The target is a twin-arginine translocation pathway signal protein from Novosphingobium.

Target sequence: MKGPVISRRKAMAGMAGAGGALGASFGPVLAQDSLAGGRTPTLLLIDARQTDPATLAMVEQLYPAQRYEVLGQEPVRAWRDGLEAAVRKAGATHVIGRWDTVYVLSMLGREASLRMSIRQLGHSTFCLTLSTKA

Starting binder sequence: DEFEMNLSEEQLKEAIKNLAKWYAKYSDYASAYFREVLKAAGVNTSVDALERILKKAIKFIIANQ

Predicted structure:
């Protein structure tokens, strides 16, 4: 059962081009449905350090018309203070961030028995997926 | 294919530094621990060793939260 509906309306539509730096491990245009489509995230988080226009344009291409929330600079505190509960309620969460935040959250997800994967989207940008058992 | 990431030495050192910055404020004990973590990371250039250091530091935080 997927978590409750979180608003999927686009919160921001930055339109600077994404810049063509696609990670070899990720084909954002071709993989959009395979990465997010069959398991569209109910919760989309973006690392506060990755809200530059180029990254937001890439996120818009990957998650068209989806709202996102900004994840602050203390991911472990956020996890303890309610993020884990939100992730479980959402059922499917994607985190766009630098690898340090993404890796830390992946370890927290493993301790919480969530399914998880990490893919590189660009030189400094990674996507962590967290999901409850399906 | 649940967890696939090629980590560079630079990524690991940056993550260790950021982790220490994020959590050194919990207590004198945590600050002392992270001082030793940063020292260990500073003398290591092996990706495997740095990854083990980072994993230990994350476990310390989880255990002391």
């Amino acid at each position: 059962m997927k978590g409750p509906v979180i608003s999927r309306r686009k919160a921001m539509a930055g339109m600077a081009g994404a810049g063509g730096a696609l990670g070899a491990s990720f084909g954002p245009v071709l993989a959009q449905d395979s990465l997010a489509g069959g398991r569209t995230p109910t919760l989309l988080l973006i690392d506060a350090r990755q809200t530059d226009p180029a990254t937001l344009a890439m996120v818009e291409q990957l998650y068209p018309a989806q709202r996102y929330e900004v994840l602050g600079q203390e991911p472990v505190r956020a996890w303890r203070d309610g993020l884990e509960a939100a992730v479980r309620k959402a059922g499917a969460t994607h985190v766009i961030g630098r690898w340090d935040t993404v890796y830390v959250l992946s370890m927290l997800g493993r301790e919480a028995s969530l399914r998880m994967s990490i893919r590189q989207l660009g030189h400094s940008t990674f996507c962590l997926t967290l999901s409850t058992k399906a | 294919d649940e967890f696939e990431m090629n980590l560079s030495e630079e990524q690991l050192k940056e993550a260790i530094k950021n982790l220490a910055k994020w959590y050194a404020k919990y207590s004198d004990y945590a600050s002392a621990y992270f001082r030793e973590v940063l020292k260990a990371a500073g003398v290591n250039t092996s990706v495997d060793a740095l990854e083990r250091i980072l994993k230990k530091a994350i476990k310390f935080i989880i255990a002391n939260q």

All structures here, and all verdicts on whether binding rises, falls or holds, are computed rather than measured.

The first candidate puts aspartate in place of the binder's Tyr26, a first-helix residue that only grazes target Arg77. Judged against the starting design, the change is predicted to improve binding, and the candidate becomes the running best. The pose shifts, and Asp26 makes no steady contact. A negative charge may suit the neighborhood of an arginine, but the contacts do not explain the gain.

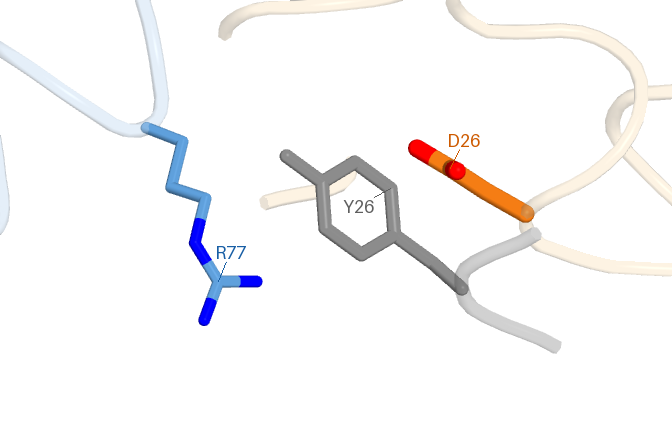
Aspartate in place of Tyr26 near target Arg77, with the old side chain gray, the new one orange and target residues blue. In every panel, a dashed line is a polar contact in that particular model; a bond that most other predictions lack is treated as absent in the text.

The next candidate has tyrosine in place of Leu54, which packs against target Trp99 from the binder's third helix. The predicted consequence is a large loss of binding, and the change is dropped. No reliable pose emerges, possibly because the larger ring does not fit the space that leucine fills.

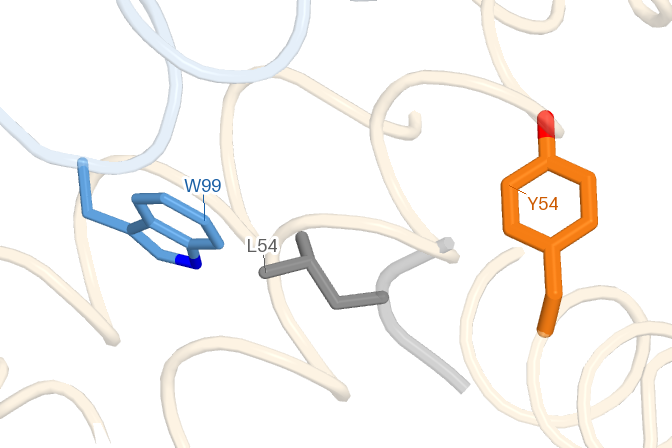
Tyrosine in place of Leu54, overlaid on the earlier pose beside target Trp99.

Three changes come together: asparagine in place of Phe3, leucine in place of Met5 and lysine in place of Glu51. From an N-terminal loop, Phe3 rests on target Tyr103 and Ile118. Met5, in the binder's strand, lies against target Trp99, Ile118 and Phe126, while Glu51 has no steady partner. There is reason to expect stronger binding, and all three are carried forward. In a shifted pose, Leu5 adds target Val102 and Tyr103 to methionine's contacts, and binder Leu7 and Leu12 also reach Tyr103. Asn3 and Lys51 touch only lightly. Fuller hydrophobic packing may be responsible, though this candidate cannot apportion the credit.

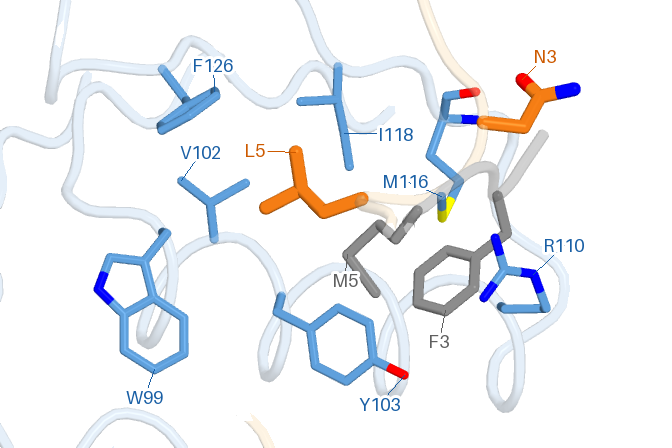
Leucine in place of Met5 and asparagine in place of Phe3, the old binder overlaid on the new pose, near target Trp99, Tyr103, Ile118 and Phe126.

Another candidate carries alanine in place of Tyr23 and phenylalanine in place of Gln65. Tyr23, in the first helix, packs against target Glu74, Val76 and Arg77 and hydrogen-bonds to the Arg77 backbone. The terminal Gln65 brushes target Arg80. Against the running best, the pair is predicted to diminish binding greatly, and neither is kept. The pose moves and Ala23 loses contact. Phe65 settles on target Val76 and Arg80, apparently without making up for the missing ring.

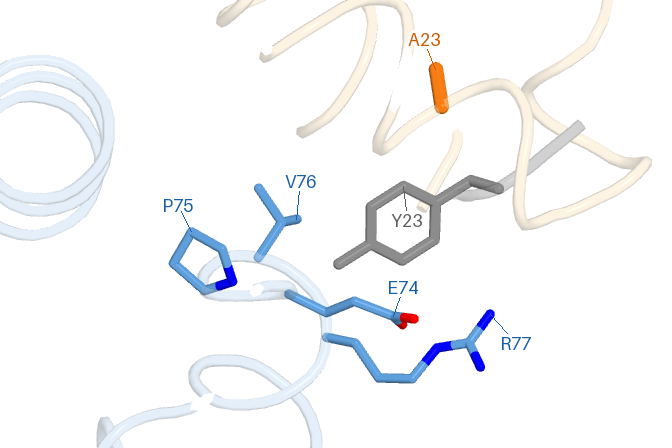
Alanine in place of Tyr23, with target Glu74, Pro75, Val76 and Arg77.

Next come phenylalanine in place of Glu2, tryptophan in place of Tyr23, tyrosine in place of Ile58 and histidine in place of Ile61. Glu2 skims target Ser117, and Tyr23 sits as before. In the third helix, Ile58 packs against target Val76, Val104, Met107 and Leu108, while Ile61 meets Val76 and bonds through its backbone to Arg80. The computed result is a large loss, and the set is discarded. No dependable pose forms. Crowding by the new rings is plausible, but no single change can be blamed.

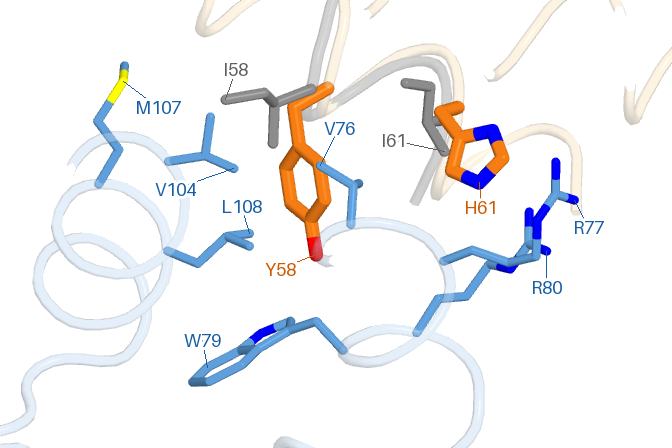
Tyrosine in place of Ile58 and histidine in place of Ile61, overlaid on the earlier pose near target Val76, Arg80, Met107 and Leu108.

The following candidate has isoleucine in place of Leu54, which now lies against target Tyr103 and Met107. Binding is expected to be much weaker, so leucine stays. Ile54 trades target Met107 for Trp99, and binder Leu5 and Leu12 lose their hold on target Tyr103. Taken with the tyrosine result, this suggests that the site depends on leucine's shape as well as its hydrophobicity.

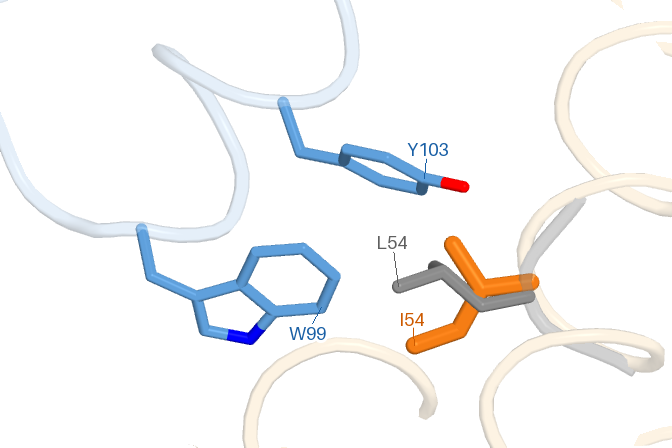
Isoleucine in place of Leu54, the old binder overlaid on the new pose, with target Trp99 and Tyr103.

Alanine in place of Tyr23 is then tried alone, replacing the residue that lies along target Glu74, Val76 and Arg77. Compared with the running best, it confers greatly diminished predicted binding and is rejected. Ala23 has no steady contact, and the backbone hydrogen bonds from binder Trp22 to target Arg77 and from binder Ile61 to target Arg80 disappear. The ring probably helps seat both helices.

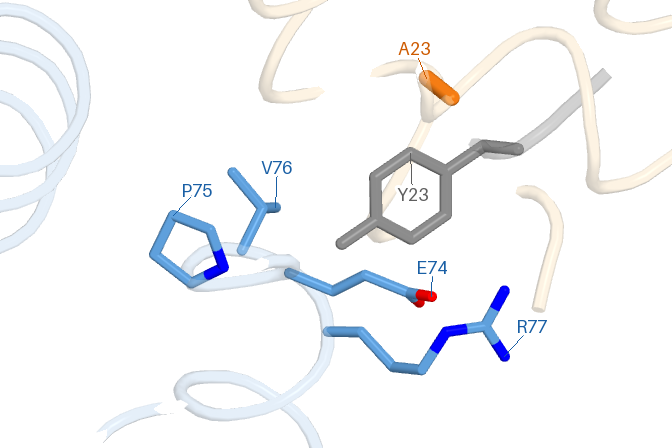
Alanine in place of Tyr23 as a single change, beside target Glu74, Pro75, Val76 and Arg77.

A further candidate combines asparagine in place of Glu2, aspartate in place of Asn3, phenylalanine in place of Tyr23 and glycine in place of Asp28. Glu2 and Asn3 lightly touch the target strand around Ser117, Tyr23 holds target Glu74, Val76 and Arg77, and Asp28 has no steady partner. The modelled consequence is a large loss, and none is retained. No credible pose is found. Glycine could loosen the binder's second helix, but the cause is unresolved.

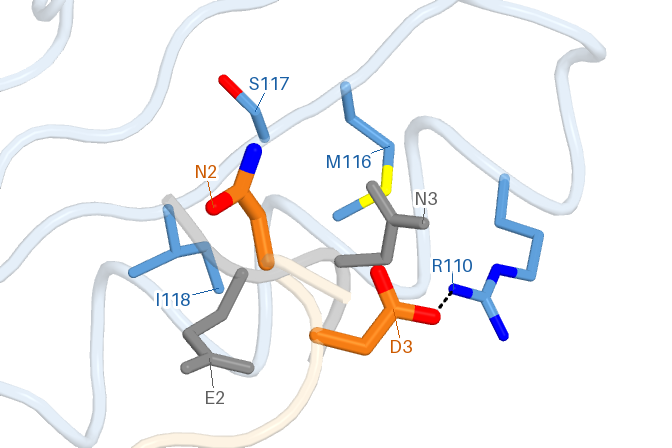
Aspartate in place of Asn3 and asparagine in place of Glu2, near target Arg110, Met116, Ser117 and Ile118.

Methionine in place of Leu5 restores the original residue where leucine packs among target Trp99, Val102, Tyr103, Ile118 and Phe126. There is reason to expect weaker binding, and leucine remains. The pose shifts, and Met5 leaves the first three of those residues for target Arg119 and Gln120. The compact, branched leucine probably anchors the strand better, and likely contributed to the earlier three-change gain.

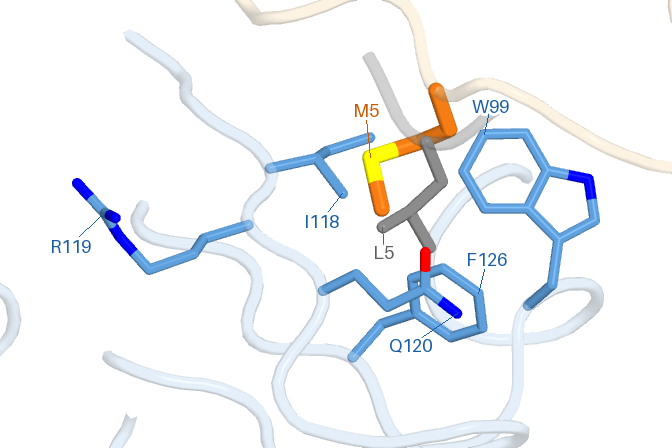
Methionine in place of Leu5, the old binder overlaid on the new pose, with target Trp99, Ile118, Arg119, Gln120 and Phe126.

In the first helix, the next candidate has asparagine in place of Trp22 and arginine in place of Lys25. Trp22 rests on target Gln73 and Glu74, with a backbone hydrogen bond to Arg77, while Lys25 makes no steady contact. Judged against the running best, the pair improves predicted binding and is adopted. Asn22 hydrogen-bonds to the backbone of target Gln73 and packs on Glu74, which Arg25 just reaches. This polar loop may prefer a small hydrogen-bonding partner, though the two changes are not separated.

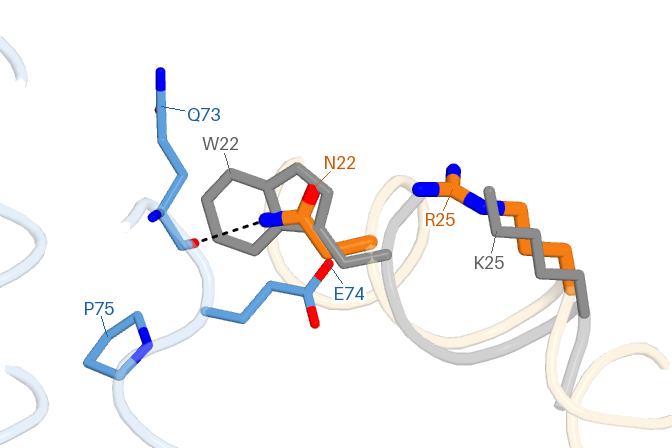
Asparagine in place of Trp22 and arginine in place of Lys25, beside target Gln73, Glu74 and Pro75.

Tryptophan in place of Asn3, isoleucine in place of Glu4 and tryptophan in place of Asp26 follow together. In the running best, Asn3 packs on target Ser117 and Ile118 and hydrogen-bonds to the Ile118 backbone. Glu4 packs against and hydrogen-bonds to target Tyr103, and Asp26 now forms a salt bridge with target Arg77. The predicted effect is a large loss, and the changes are abandoned. The binder finds no convincing pose, perhaps because hydrophobic side chains cannot replace these polar interactions.

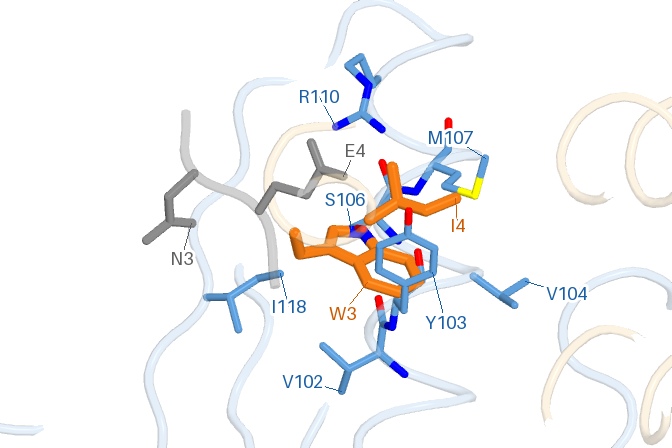
Tryptophan in place of Asn3 and isoleucine in place of Glu4, overlaid on the earlier pose near target Tyr103, Arg110 and Ile118.

Proline in place of Gln65 alters the binder's C-terminus, which barely reaches target Arg80. Binding is expected to be stronger, and this becomes the running best. Pro65 packs against target Arg80, and binder Tyr23 regains target Val76. The rigid ring may steady the chain end while giving the arginine a nonpolar surface to lie on.

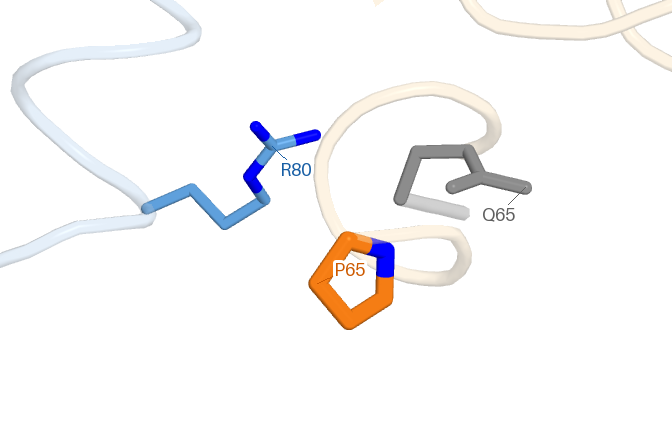
Proline in place of Gln65, with target Arg80.

The next candidate has only aspartate in place of Asn3, whose backbone now hydrogen-bonds to target Arg110. Relative to the running best, predicted binding is essentially unchanged, and asparagine stays. Asp3 keeps that bond, packs on target Ser117 and Ile118, and bonds to the Ile118 backbone. Binder Glu2 loses its own backbone bond to target Ile118, so the exchanges may cancel.

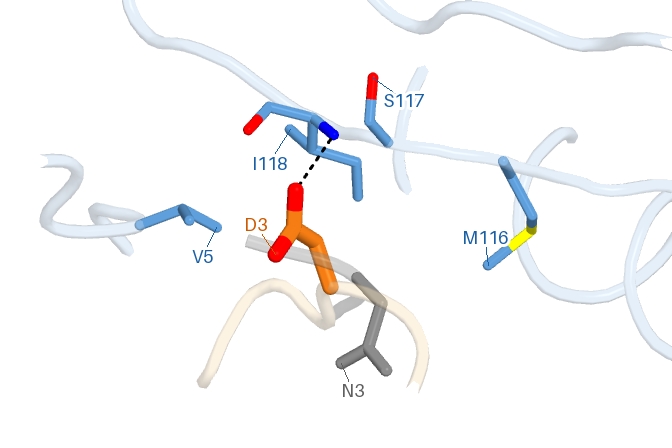
Aspartate in place of Asn3, near target Val5, Met116, Ser117 and Ile118.

Another set comprises tyrosine in place of Asn3, tyrosine in place of Leu5, methionine in place of Leu12 and histidine in place of Lys55. Asn3 bonds to target Arg110, Leu5 lies among target Trp99, Tyr103, Ile118 and Phe126, and Leu12 also touches Tyr103. Lys55 packs on target Met107 and Glu111, forming a salt bridge with the latter. The computed consequence is a large loss, and the set is dropped. In a shifted pose, Tyr3 and Met12 lack steady contacts, Tyr5 misses target Tyr103, and His55 moves onto it, giving up the salt bridge. Both packing and charge pairing probably suffer.

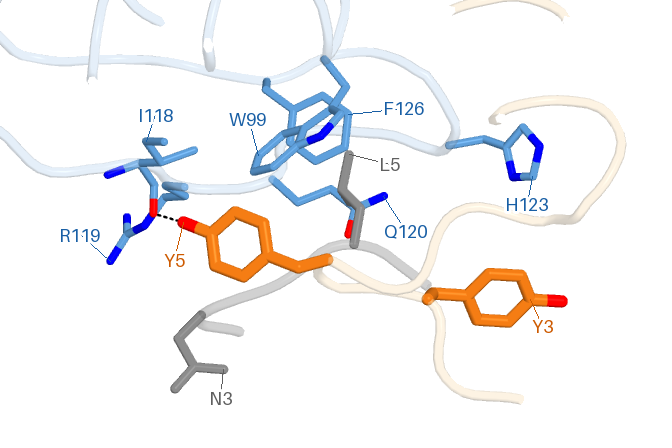
Tyrosine in place of both Leu5 and Asn3, the old binder overlaid on the new pose, near target Trp99, Ile118 and Phe126.

Then come isoleucine in place of Ala15, lysine in place of Tyr29, aspartate in place of Thr45 and leucine in place of Ile62. Ala15, in the first helix, scarcely touches target Trp99, and Tyr29 and Thr45 have no steady partners. Ile62, in the third helix, packs against target Val76, Arg80 and Leu108. There is reason to expect stronger binding, and all four are carried forward. Ile15 reaches target Trp99, Asp100, Tyr103 and Val104, Leu62 keeps its predecessor's contacts, and Lys29 and Asp45 stay clear of the target. Filling the space at position 15 is a plausible explanation, but that change is not tested alone.

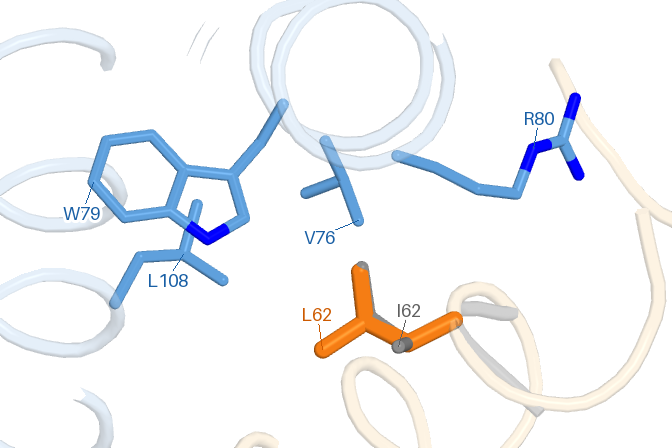
Leucine in place of Ile62, the old binder overlaid on the new pose, with target Val76, Trp79, Arg80 and Leu108.

Aspartate in place of Asn3 is now paired with phenylalanine in place of Tyr23. Here Asn3 packs on target Ile6, Arg8 and Ile118 and bonds to the Ile118 backbone, while Tyr23 packs on target Arg77 and bonds to its backbone. Judged against the running best, the pair leaves predicted binding about the same and is not adopted. Asp3 keeps the Ile118 contacts, and Phe23 keeps the packing without the hydrogen bond. The ring therefore seems to matter more than its hydroxyl.

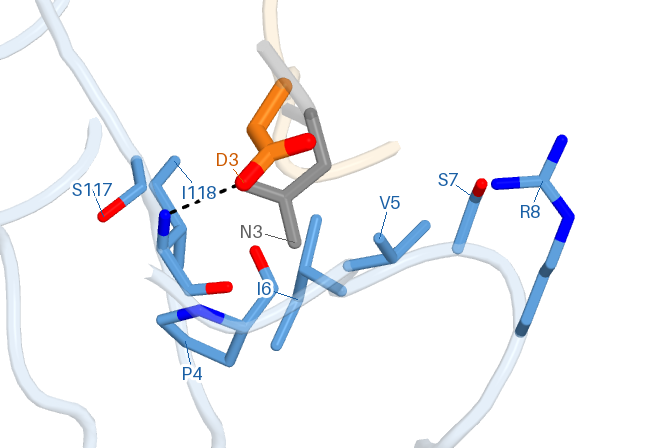
Aspartate in place of Asn3, near target Ile6, Arg8, Ser117 and Ile118.

In the third helix, a candidate has alanine in place of Lys51 and valine in place of Ile61. Lys51 brushes target Tyr103 and Met107, while Ile61 packs on target Val76 and bonds through its backbone to Arg80. The predicted consequence is a loss of binding, and the running best stands. Both new residues keep these contacts, although the distant binder Asn3 lets go of target Ile6 and Ile118. The local contacts do not account for the loss.

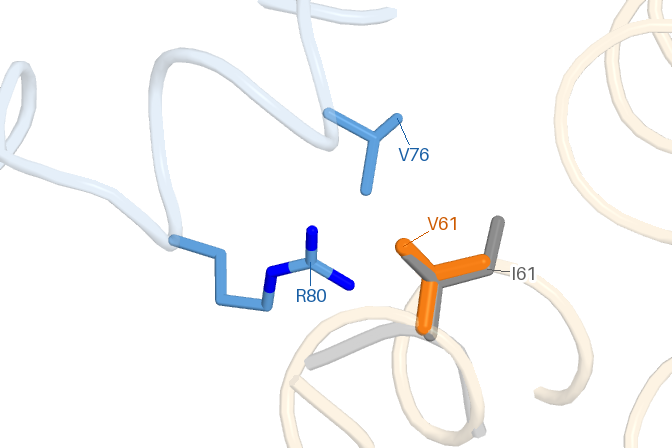
Valine in place of Ile61, with target Val76 and Arg80.

The best design overall is the candidate that introduced Ile15, Lys29, Asp45 and Leu62, and it also inherits Asn3, Leu5, Asn22, Arg25, Asp26, Lys51 and Pro65. Its interface is modelled with confidence, and its predicted binding is far better than that of the starting design.

Final binder sequence: DENELNLSEEQLKEIIKNLAKNYARDSDKASAYFREVLKAAGVNDSVDALKRILKKAIKFILANP

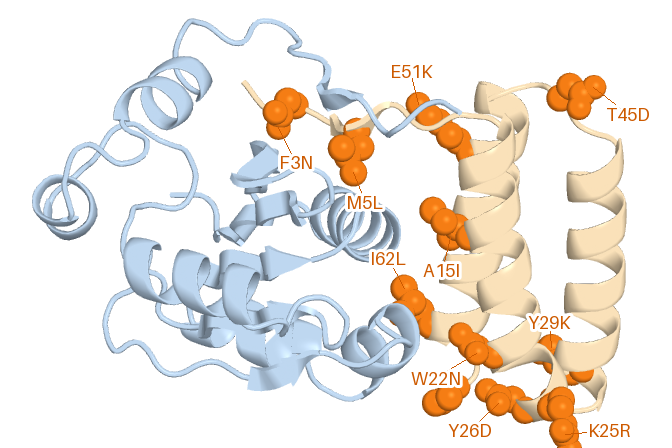
The whole final complex, with the target pale blue, the binder pale orange and the side chains that differ from the start as orange spheres.

For this target, the predictions favor well-fitted aliphatic side chains on its hydrophobic surface. Binder Leu5, Leu7, Leu12 and Ile15 gather around target Trp99 and Tyr103, with Leu5 also reaching Ile118 and Phe126. Binder Leu54 covers target Tyr103 and Met107, while binder Ile58, Ile61 and Leu62 share the patch around target Val76 and Leu108. Binder position 23 appears to need a tyrosine or phenylalanine ring against target Arg77, and proline at 65 suits target Arg80.

At the edges, the favored designs carry small polar residues at binder positions 3 and 22. They also pair binder Glu4 with target Arg110, binder Asp26 with target Arg77, and binder Lys55 and Lys59 with target Glu111. The predictions argue against alanine at binder position 23, methionine at 5, and tyrosine or isoleucine at 54. Less certainly, since these changes came only in groups, they also disfavor aromatic rings at 5, 58 and 61 and bulky replacements for the polar residues at 3, 4 and 26.